The target is a DUF465 domain-containing protein from Rickettsiales, and the sequence modelled may be one domain of it: MSMSYIPPKDMHLDELKQEHSDLNELIDDSEKNKNLSEFTIQKLKKRKLFLKDKISNLSTKLYPDIIA
The binder is an antibody Fv, given here as its starting heavy and light variable domains: VH: EVQLVQSGAEVKKPGESLRISCKGSGYNFTIYPLSWVRQMPGKGLEWMGRIYPRFSITNYSPSFQGHVTLSADKSISTAYLQWSSLKASDTAIYYCARILNIKHKMLASWGQGTLVTVSS VL: DIQMTQSPSSLSASVGDRVTITCRASQSISDYLNWYQQKPGKAPKLLIYAASNLASGVPSRFSGRLSGTDFTLTISSLQPEDFATYYCQQSKDYPFTFGQGTKVEIK

Folding the sequences together gives this model.
């Protein structure tokens, strides 16, 4: 199944940021080189949005006094 | 700790197929791109390509496009490098390495290498 | 493709010497330049990332700097374990490309 490894909280946020950065690169590359189908690009964009929301929500939990 | 363990050495003949593997542990295999690097005997390092395991999205160096196939099986945290028809010039050591994009796309963790010998 | 021109291809040095290896990028790569050390029969090992940052566990005698598209790796006082081949690698754009390597040998 998905994860046999559970990182520390700081590592988990860093992993989400890592994947978000990778998706940006993949989307930018697809626009330059036209190497991905429109369907695949949509999957990348959907995953990117999901990660953005997760990063925001996790940042809120780790640093709740920043939001108020 | 992060470990990349590659499959053992191979001795093949030209025209044969081959798939070698790289198993990752100690990190979330699904979200980090993984590269393959070739080193021919007595030569430098050549980047072959990388795969993003979550969606199996690949990018190949032009020198290897069409000659090799990168794939991954997320369920066992394993990446593969595959030839459908080996050439004698494929004789080399092949390394897998994990890309850390947030740290300037460095190749931080390397497998031990797999020697592939292709000769008549 | 971004080409990396590494020099010298080899050099001979004595323990205690200051050693400098250079790489030049064919176009701007900002600080997206990494350095690796490889000993015979071993996988490459990351030494420096982002042009100037030492990787974990790398001794402080190693340093990197950049000026424009010119990048240098310096070993301030060569030790016996530093005799190896060194590679630069640009990570600005795919395909990633390596310099040709610099073999550092005992004089």
């Amino acid at each position: 199944m998905s994860m046999s490894y559970i990182p520390p909280k700081d590592m988990h946020l860093d992993e989400l940021k890592q994947e978000h950065s990778d998706l940006n690169e993949l989307i930018d590359d697809s626009e330059k080189n036209k190497n991905l189908s429109e369907f695949t690009i949509q999957k990348l964009k959907k995953r990117k949005l999901f990660l953005k929301d997760k990063i925001s929500n996790l940042s809120t939990k780790l640093y709740p006094d920043i939001i108020a | 700790e992060v470990q990349l363990v590659q499959s053992g050495a191979e001795v093949k003949k030209p025209g044969e197929s081959l798939r070698i593997s790289c198993k990752g542990s100690g990190y979330n295999f699904t979200i980090y791109p993984l590269s393959w690097v070739r080193q021919m005997p007595g030569k430098g390092l050549e980047w072959m390509g990388r795969i993003y395991p979550r969606f199996s999205i690949t990018n190949y160096s032009p020198s290897f496009q069409g000659h090799v196939t990168l794939s991954a099986d997320k369920s066992i945290s394993t990446a593969y490098l595959q030839w459908s028809s080996l050439k004698a010039s494929d004789t080399a050591i092949y390394y897998c390495a994990r890309i850390l994009n947030i740290k300037h796309k460095m190749l931080a963790s390397w497998g031990q290498g797999t020697l592939v010998t292709v000769s008549s | 493709d971004i080409q990396m021109t590494q020099s010298p291809s080899s050099l001979s040095a004595s323990v205690g010497d200051r050693v400098t290896i250079t790489c030049r990028a064919s176009q701007s790569i900002s600080d997206y330049l990494n350095w690796y050390q490889q000993k015979p029969g071993k996988a490459p090992k990351l030494l420096i990332y982002a042009a100037s940052n030492l990787a974990s566990g790398v001794p402080s005698r190693f340093s990197g700097r950049l000026s424009g598209t010119d990048f240098t790796l310096t070993i301030s006082s060569l030790q016996p374990e530093d005799f190896a081949t060194y590679y630069c690698q640009q990570s600005k754009d795919y395909p990633f490309t390596f310099g040709q390597g610099t073999k550092v040998e005992i004089k």

Residues are numbered sequentially along each chain, with H: for the binder's heavy chain and L: for its light chain; residues without a prefix belong to the target. Every structure here is modelled, and every shift in binding is predicted, not measured.

The site lies on two helical stretches of the target and the loop between them. The first helix presents a largely acidic face, with Glu15, Glu19, Asp22 and Glu25, interrupted by Gln18 and Ser21 and by the greasy side chains of Leu23 and Leu26. The loop adds Leu36, and the second helix adds Thr40, Lys43, Leu44 and Arg47.

The heavy chain makes nearly all the starting contacts. From CDR-H1, H:Ile31, H:Tyr32 and H:Pro33 pack along the first helix. From CDR-H2, H:Tyr52 hydrogen-bonds to Glu19 and packs on Leu23 and Leu26, H:Arg54 forms a salt bridge with Glu19, and H:Phe55 and H:Ile57 cover the second helix. From CDR-H3, H:Asn101 hydrogen-bonds to Gln18, Ser21 and Asp22, while H:Lys105 pairs with Glu25. This design is the first template; a variant replaces it only when its predicted binding is better.

The first variant carries H:Y27M, at the edge of CDR-H1, where the tyrosine only grazes Tyr5. The predicted binding call for H:Y27M against the target is no change, so the template stays as it is. The model doesn't settle on a reliable placement for the methionine. The old residue's marginal contact probably explains why so little depends on it.

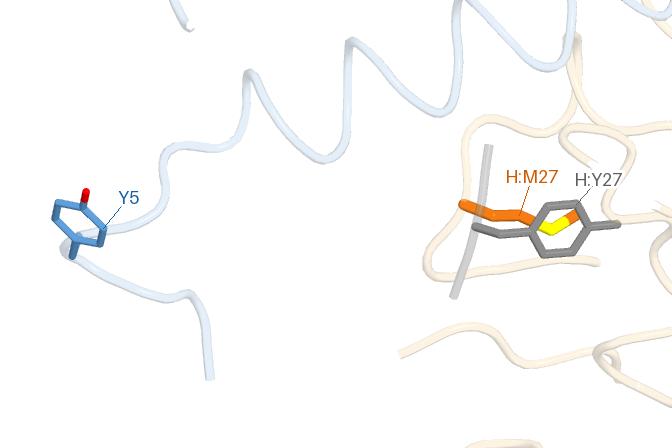
Close-up of H:Y27M, with the old side chain in gray, the new one in orange and the target's Tyr5 in blue. In every panel, a dashed line is a polar contact in that particular model; only those that persist from model to model count as bonds in the text.

The next variant combines H:Y52F in CDR-H2 with L:Y94R in CDR-L3. H:Tyr52 hydrogen-bonds to Glu19 and packs on Leu23 and Leu26, while L:Tyr94 makes only slight contact with Glu25. The binder bearing both mutations is predicted to engage the target more tightly than the template does, and both are carried forward. H:Phe52 now packs on Asp22 and Leu26, and L:Arg94 forms a salt bridge with Asp29. Elsewhere, H:Arg50 pairs with Glu25 and H:Phe55 reaches Leu23. The added charge pairing plausibly helps on so acidic a surface, but the two mutations' shares can't be separated.

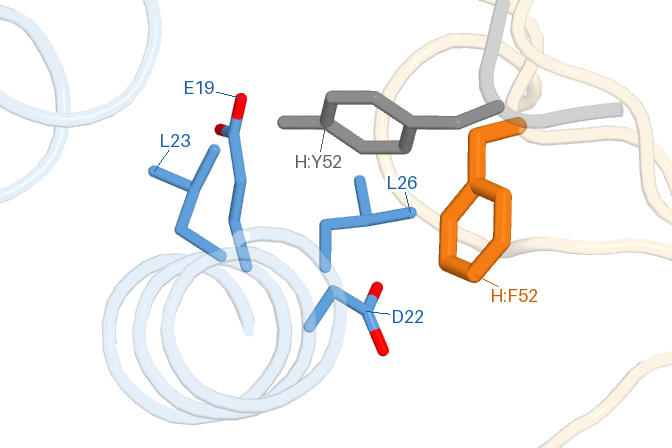
Close-up of H:Y52F, with the target's Glu19, Asp22, Leu23 and Leu26.

On this new template, H:F52L is paired with H:L100V. H:Phe52 packs on Asp22 and Leu26; H:Leu100, in CDR-H3, lightly touches Gln18. With both mutations in place, predicted binding falls by a large margin, and the template is kept. The modelled complex is too uncertain for the new contacts to be read. The loss belongs to the pair, and nothing here divides it.

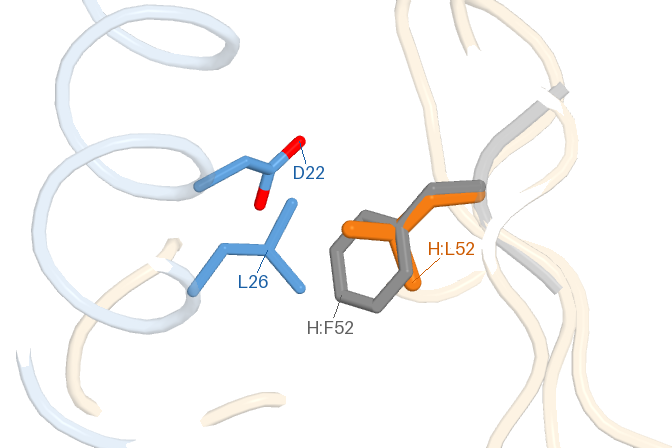
Close-up of H:F52L, the variant laid onto the earlier design's pose, with the target's Asp22 and Leu26.

H:F55G strips the side chain from a CDR-H2 residue that packs on Leu23, Leu44 and Arg47. Once it is introduced, the interaction between binder and target is predicted to weaken, and the template stands. H:Gly55 keeps no lasting contact. H:Arg54 no longer packs on Arg47, H:Ile57 leaves Leu36 and H:Lys105 stops packing on Glu25, though H:Ile31 gains Gln18. The likely reason is simple: glycine has no side chain to cover the greasy patch that the phenylalanine filled.

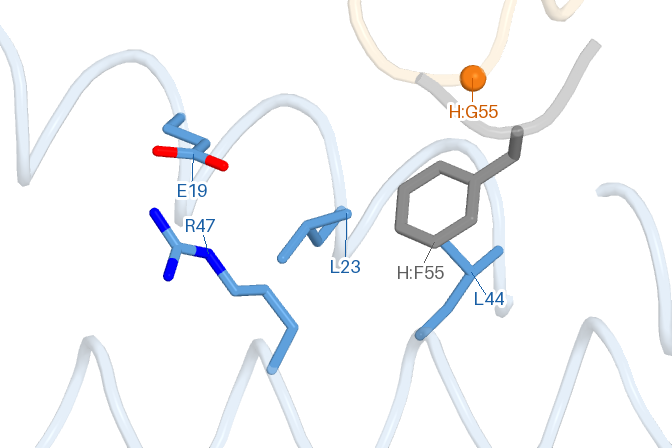
Close-up of H:F55G, with the target's Glu19, Leu23, Leu44 and Arg47.

H:F52I changes position 52 alone, again replacing the ring that sits on Asp22 and Leu26. Next to the template, the H:F52I variant is predicted to bind the target far worse, and it is set aside. Its pose is not dependable enough to show what the isoleucine touches. Because this mutation stands alone, the loss is its own; isoleucine is greasy too, so the missing aromatic ring is the probable cause.

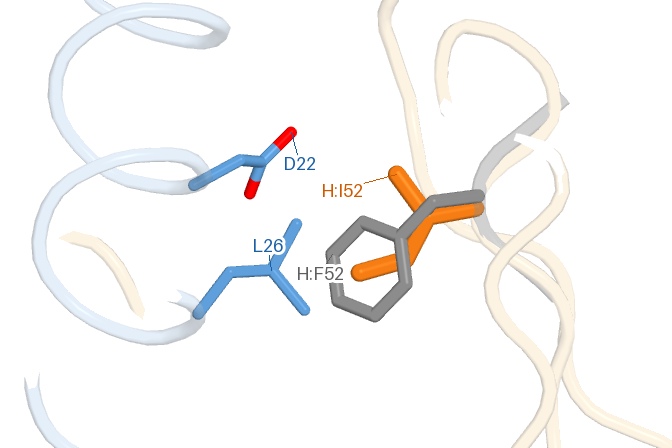
Close-up of H:F52I, the variant laid onto the earlier design's pose, with the target's Asp22 and Leu26.

Another variant joins H:F52E to L:F96M. The first replaces the same ring over Asp22 and Leu26; the second alters a CDR-L3 residue that just brushes Glu25. Together they likely make a much looser binder than the template, which remains in place. Neither new side chain can be placed with confidence. A glutamate facing Asp22 would be expected to suffer from like charges, but the pair was modelled together, so that remains a suspicion.

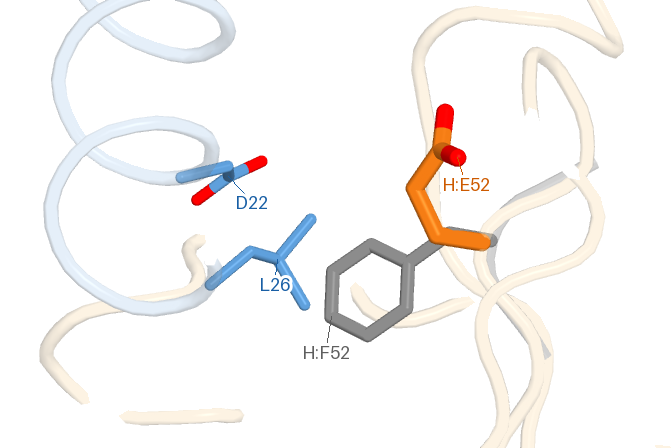
Close-up of H:F52E, with the target's Asp22 and Leu26.

H:Y32F removes only a hydroxyl from a CDR-H1 residue that packs on Gln18. The predicted binding call is no change, and the template keeps its tyrosine. H:Phe32 still packs on Gln18. Around it, H:Phe55 gains Lys43 and H:Ile57 gains Thr40, while H:Phe52 loses Asp22 and H:Ile102 loses its backbone hydrogen bond to Gln18. The ring probably does most of the work here, since the contact survives without the hydroxyl.

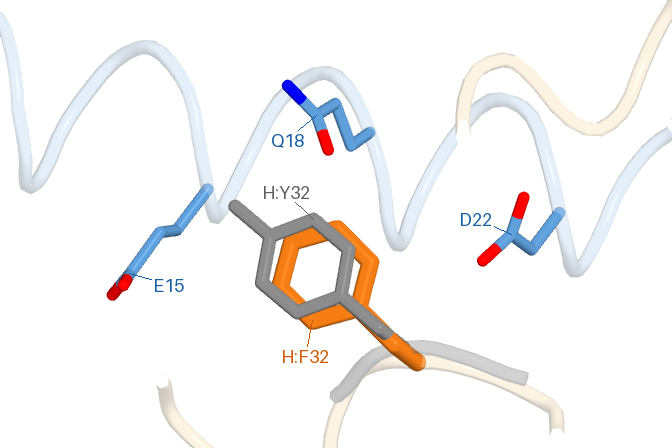
Close-up of H:Y32F, with the target's Glu15, Gln18 and Asp22.

The next variant pairs H:N28L with L:R94S. H:Asn28, in CDR-H1, is in slight contact with Glu15, while L:Arg94 holds its salt bridge with Asp29. The binder bearing both is predicted to engage the target less tightly than the template does, so neither is kept. H:Leu28 touches Glu15 as lightly as before, but L:Ser94 has no stable contact. H:Ile31 also leaves Glu19 and H:Phe55 leaves Arg47, while H:Ile102 picks up Lys17. Losing the charge pair with Asp29 may well contribute, though the two mutations were not separated.

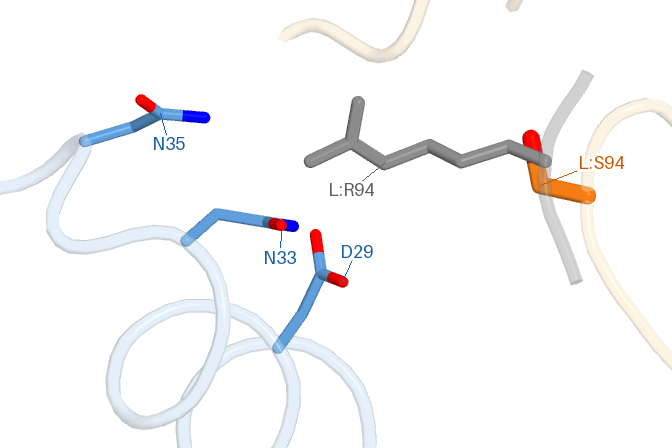
Close-up of L:R94S, with the target's Asp29, Asn33 and Asn35.

H:I102Y enlarges a CDR-H3 residue whose contact is a backbone hydrogen bond to Gln18. With it in place, predicted binding stays level, and the template is unchanged. H:Tyr102 packs on Asp14, Lys17 and Gln18. H:Ile31 trades Glu19 for Gln18, H:Phe55 trades Arg47 for Leu26, H:Asn101 adds a backbone hydrogen bond to Ser21, and H:Ile57 leaves Leu44. The larger ring's new contacts are probably offset by those lost elsewhere.

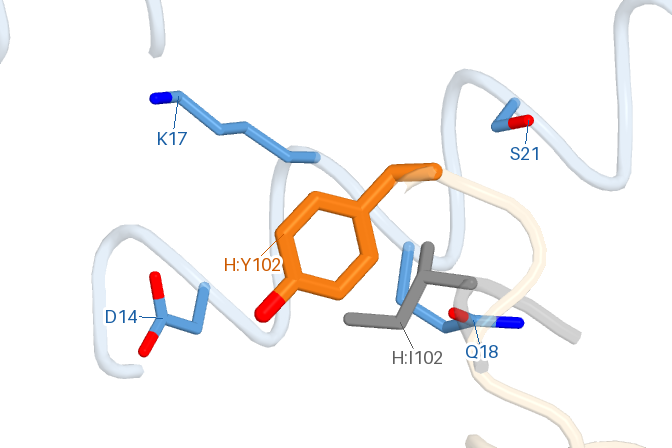
Close-up of H:I102Y, with the target's Asp14, Lys17, Gln18 and Ser21.

H:I31V trims one carbon from a CDR-H1 side chain that packs on Glu15 and Glu19. Once it is introduced, the interaction between binder and target is predicted to strengthen, and valine joins the template. H:Val31 packs on Glu15 and Gln18 instead. The smaller side chain may simply fit better against the helix, but so modest a change in contacts doesn't really explain the gain.

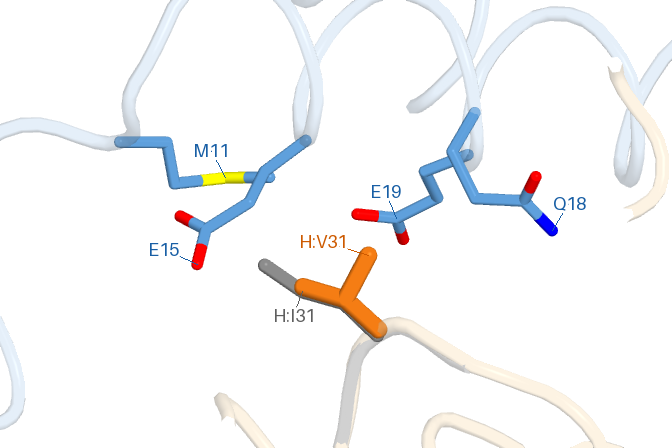
Close-up of H:I31V, the old binder laid onto the new pose, with the target's Met11, Glu15, Gln18 and Glu19.

In the light chain, L:Y32W enlarges a CDR-L1 residue that has no stable contact with the target. Next to the template, this variant is predicted to bind equally well, and the tyrosine stays. The tryptophan makes no lasting contact either, which probably accounts for the result: a bigger ring gains nothing where it cannot reach.

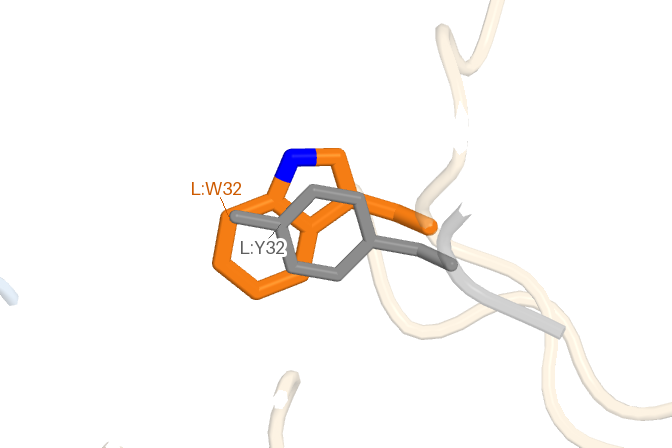
Close-up of L:Y32W, where no target residue is close enough to be drawn.

H:F55P returns to the CDR-H2 phenylalanine, which in this template packs on Lys43, Leu44 and Arg47. The mutation likely makes the binder looser than the template, and it is not adopted. H:Pro55 packs on Leu26 and Leu44. H:Arg50 gains a salt bridge with Asp29 and both it and H:Asn101 pack on Glu25, but H:Arg54 stops packing on Glu19 and Arg47, and H:Asn101 loses its backbone hydrogen bond to Gln18. Proline is smaller and has no aromatic ring, so it probably covers the second helix less well.

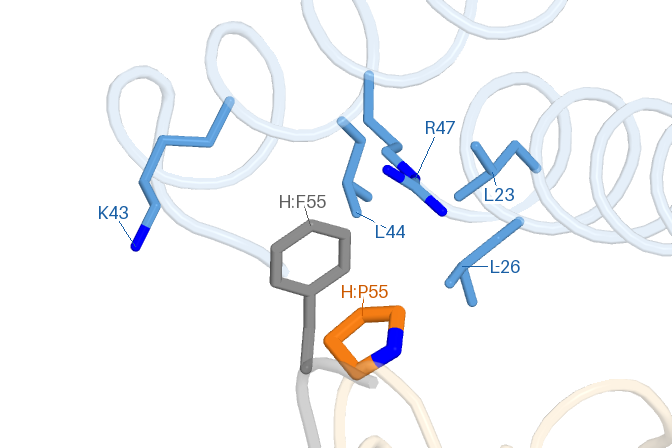
Close-up of H:F55P, with the target's Leu23, Leu26, Lys43, Leu44 and Arg47.

H:R54S removes the CDR-H2 arginine that forms a salt bridge with Glu19 and packs on both Glu19 and Arg47, despite sharing a positive charge with the latter. The predicted binding call is a loss, and the arginine stays. H:Ser54 only skims Glu19. Serine is short and uncharged, so the missing salt bridge is the likely reason.

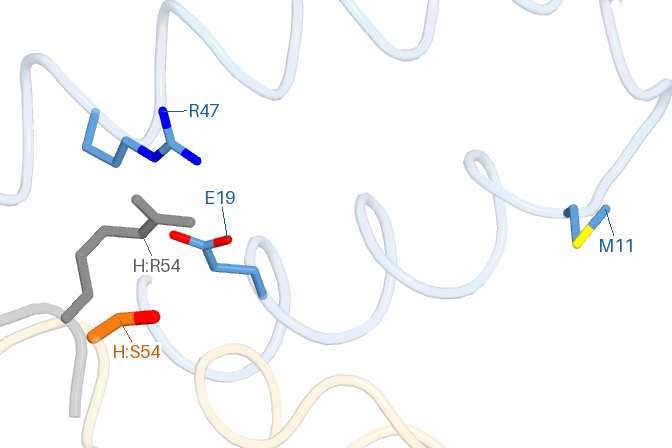
Close-up of H:R54S, with the target's Met11, Glu19 and Arg47.

H:L100I swaps one greasy CDR-H3 side chain for another of the same size, at a position in slight contact with Gln18. The binder bearing it is predicted to engage the target as tightly as the template does, and leucine is retained. H:Ile100 touches Gln18 just as lightly, in keeping with so conservative a change.

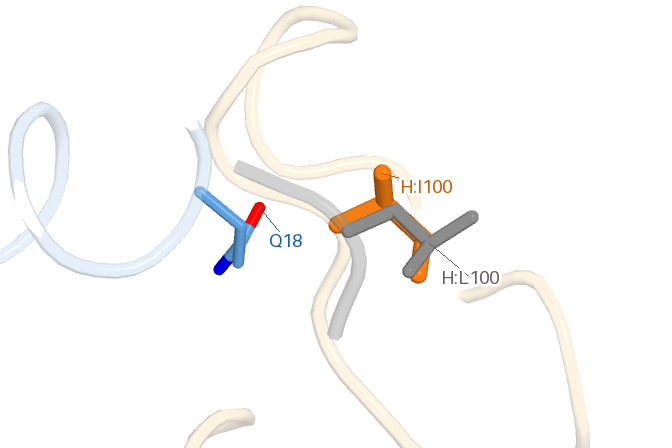
Close-up of H:L100I, with the target's Gln18.

H:R54A tests the same arginine, with its salt bridge to Glu19 and its packing on Glu19 and Arg47, by cutting it back to a methyl group. With H:R54A in place, predicted binding falls, and the template stays. H:Ala54 holds no stable contact, and H:Phe55 no longer packs on Arg47. As with serine, the lost charge pair is the probable cause; relief from the nearby Arg47 evidently doesn't make up for it in the prediction.

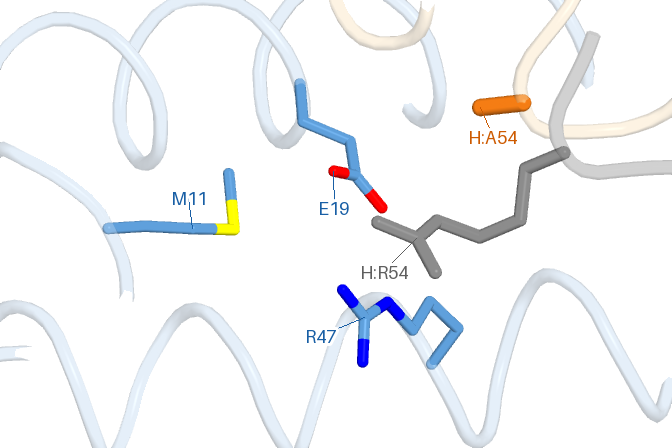
Close-up of H:R54A, with the target's Met11, Glu19 and Arg47.

The next variant combines H:P33S with H:F52L. H:Pro33, in CDR-H1, packs on Asp22, and H:Phe52 packs on Asp22 and Leu26. Once both are introduced, the interaction is predicted to weaken, and neither is kept. H:Ser33 hydrogen-bonds to Asp22, but H:Leu52 is left with faint contacts to Asp22, Leu23 and Leu26. H:Arg50 moves its salt bridge from Glu25 to Asp22, H:Val31 adds Glu19, H:Ile99 gains a backbone hydrogen bond to Gln18, and H:Asn101 loses its hydrogen bond to Asp22. The weaker packing at position 52 may matter, but the loss belongs to the pair.

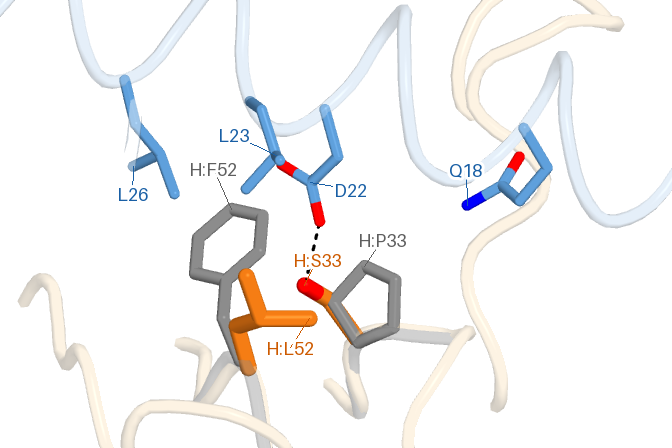
Close-up of H:F52L and H:P33S, with the target's Gln18, Asp22, Leu23 and Leu26.

H:I99L reshapes a CDR-H3 side chain that makes only light contact with Gln18. Next to the template, the H:I99L variant is predicted to bind the target better, and leucine is carried forward. H:Leu99 now makes a backbone hydrogen bond to Gln18, and H:Asn101 and H:Ile102 each make one to Ser21, although H:Asn101 no longer packs on Asp22. The mutation may help indirectly, by letting the loop's backbone engage the helix more fully.

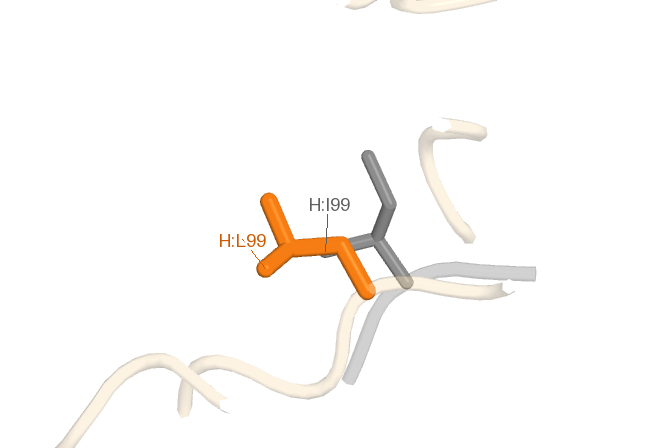
Close-up of H:I99L, where no target residue is close enough to be drawn.

The overall best design is this last one, carrying H:Y52F, L:Y94R, H:I31V and H:I99L, and it is predicted to bind far better than the start: VH: EVQLVQSGAEVKKPGESLRISCKGSGYNFTVYPLSWVRQMPGKGLEWMGRIFPRFSITNYSPSFQGHVTLSADKSISTAYLQWSSLKASDTAIYYCARLLNIKHKMLASWGQGTLVTVSS VL: DIQMTQSPSSLSASVGDRVTITCRASQSISDYLNWYQQKPGKAPKLLIYAASNLASGVPSRFSGRLSGTDFTLTISSLQPEDFATYYCQQSKDRPFTFGQGTKVEIK

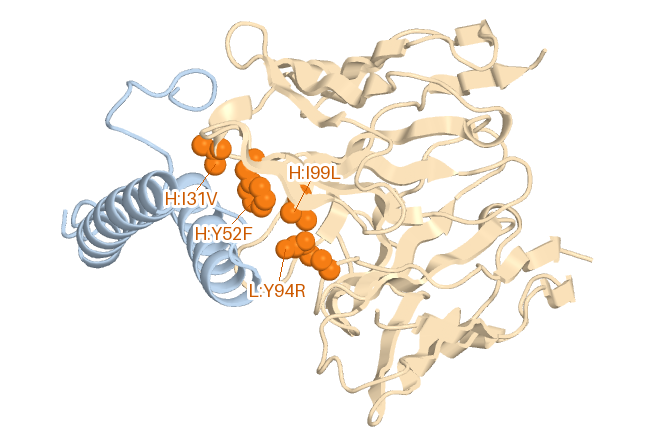
The whole final complex, with the target in pale blue, the binder in pale orange and the side chains that differ from the start as orange spheres.

Taken together, the predictions favor a binder that sets aromatic rings against the target's greasy patches and basic side chains against its acidic helix. Position H:52 wants an aromatic residue over Asp22 and Leu26: isoleucine alone costs a great deal, and leucine and glutamate also lose, though always with a companion mutation. Whether phenylalanine beats tyrosine there is unsettled, because that change came with L:Y94R. Position H:55 wants phenylalanine against Lys43, Leu44 and Arg47, and both glycine and proline fall short. Position H:54 wants arginine for Glu19, since neither serine nor alanine replaces it.

Other basic residues fit the same pattern, with H:Arg50 and H:Lys105 pairing with Glu25 and L:Arg94 with Asp29. The evidence for L:Arg94 comes only from paired mutations, and the other two were never changed. Small adjustments to greasy side chains can also count, as valine at H:31 and leucine at H:99 suggest, whereas H:27, H:32, H:100, H:102 and L:32 tolerate the single substitutions tried. What the predictions advise against is trimming the CDR-H2 side chains at 52, 54 and 55, and, more tentatively, placing an acidic residue against this already acidic helix.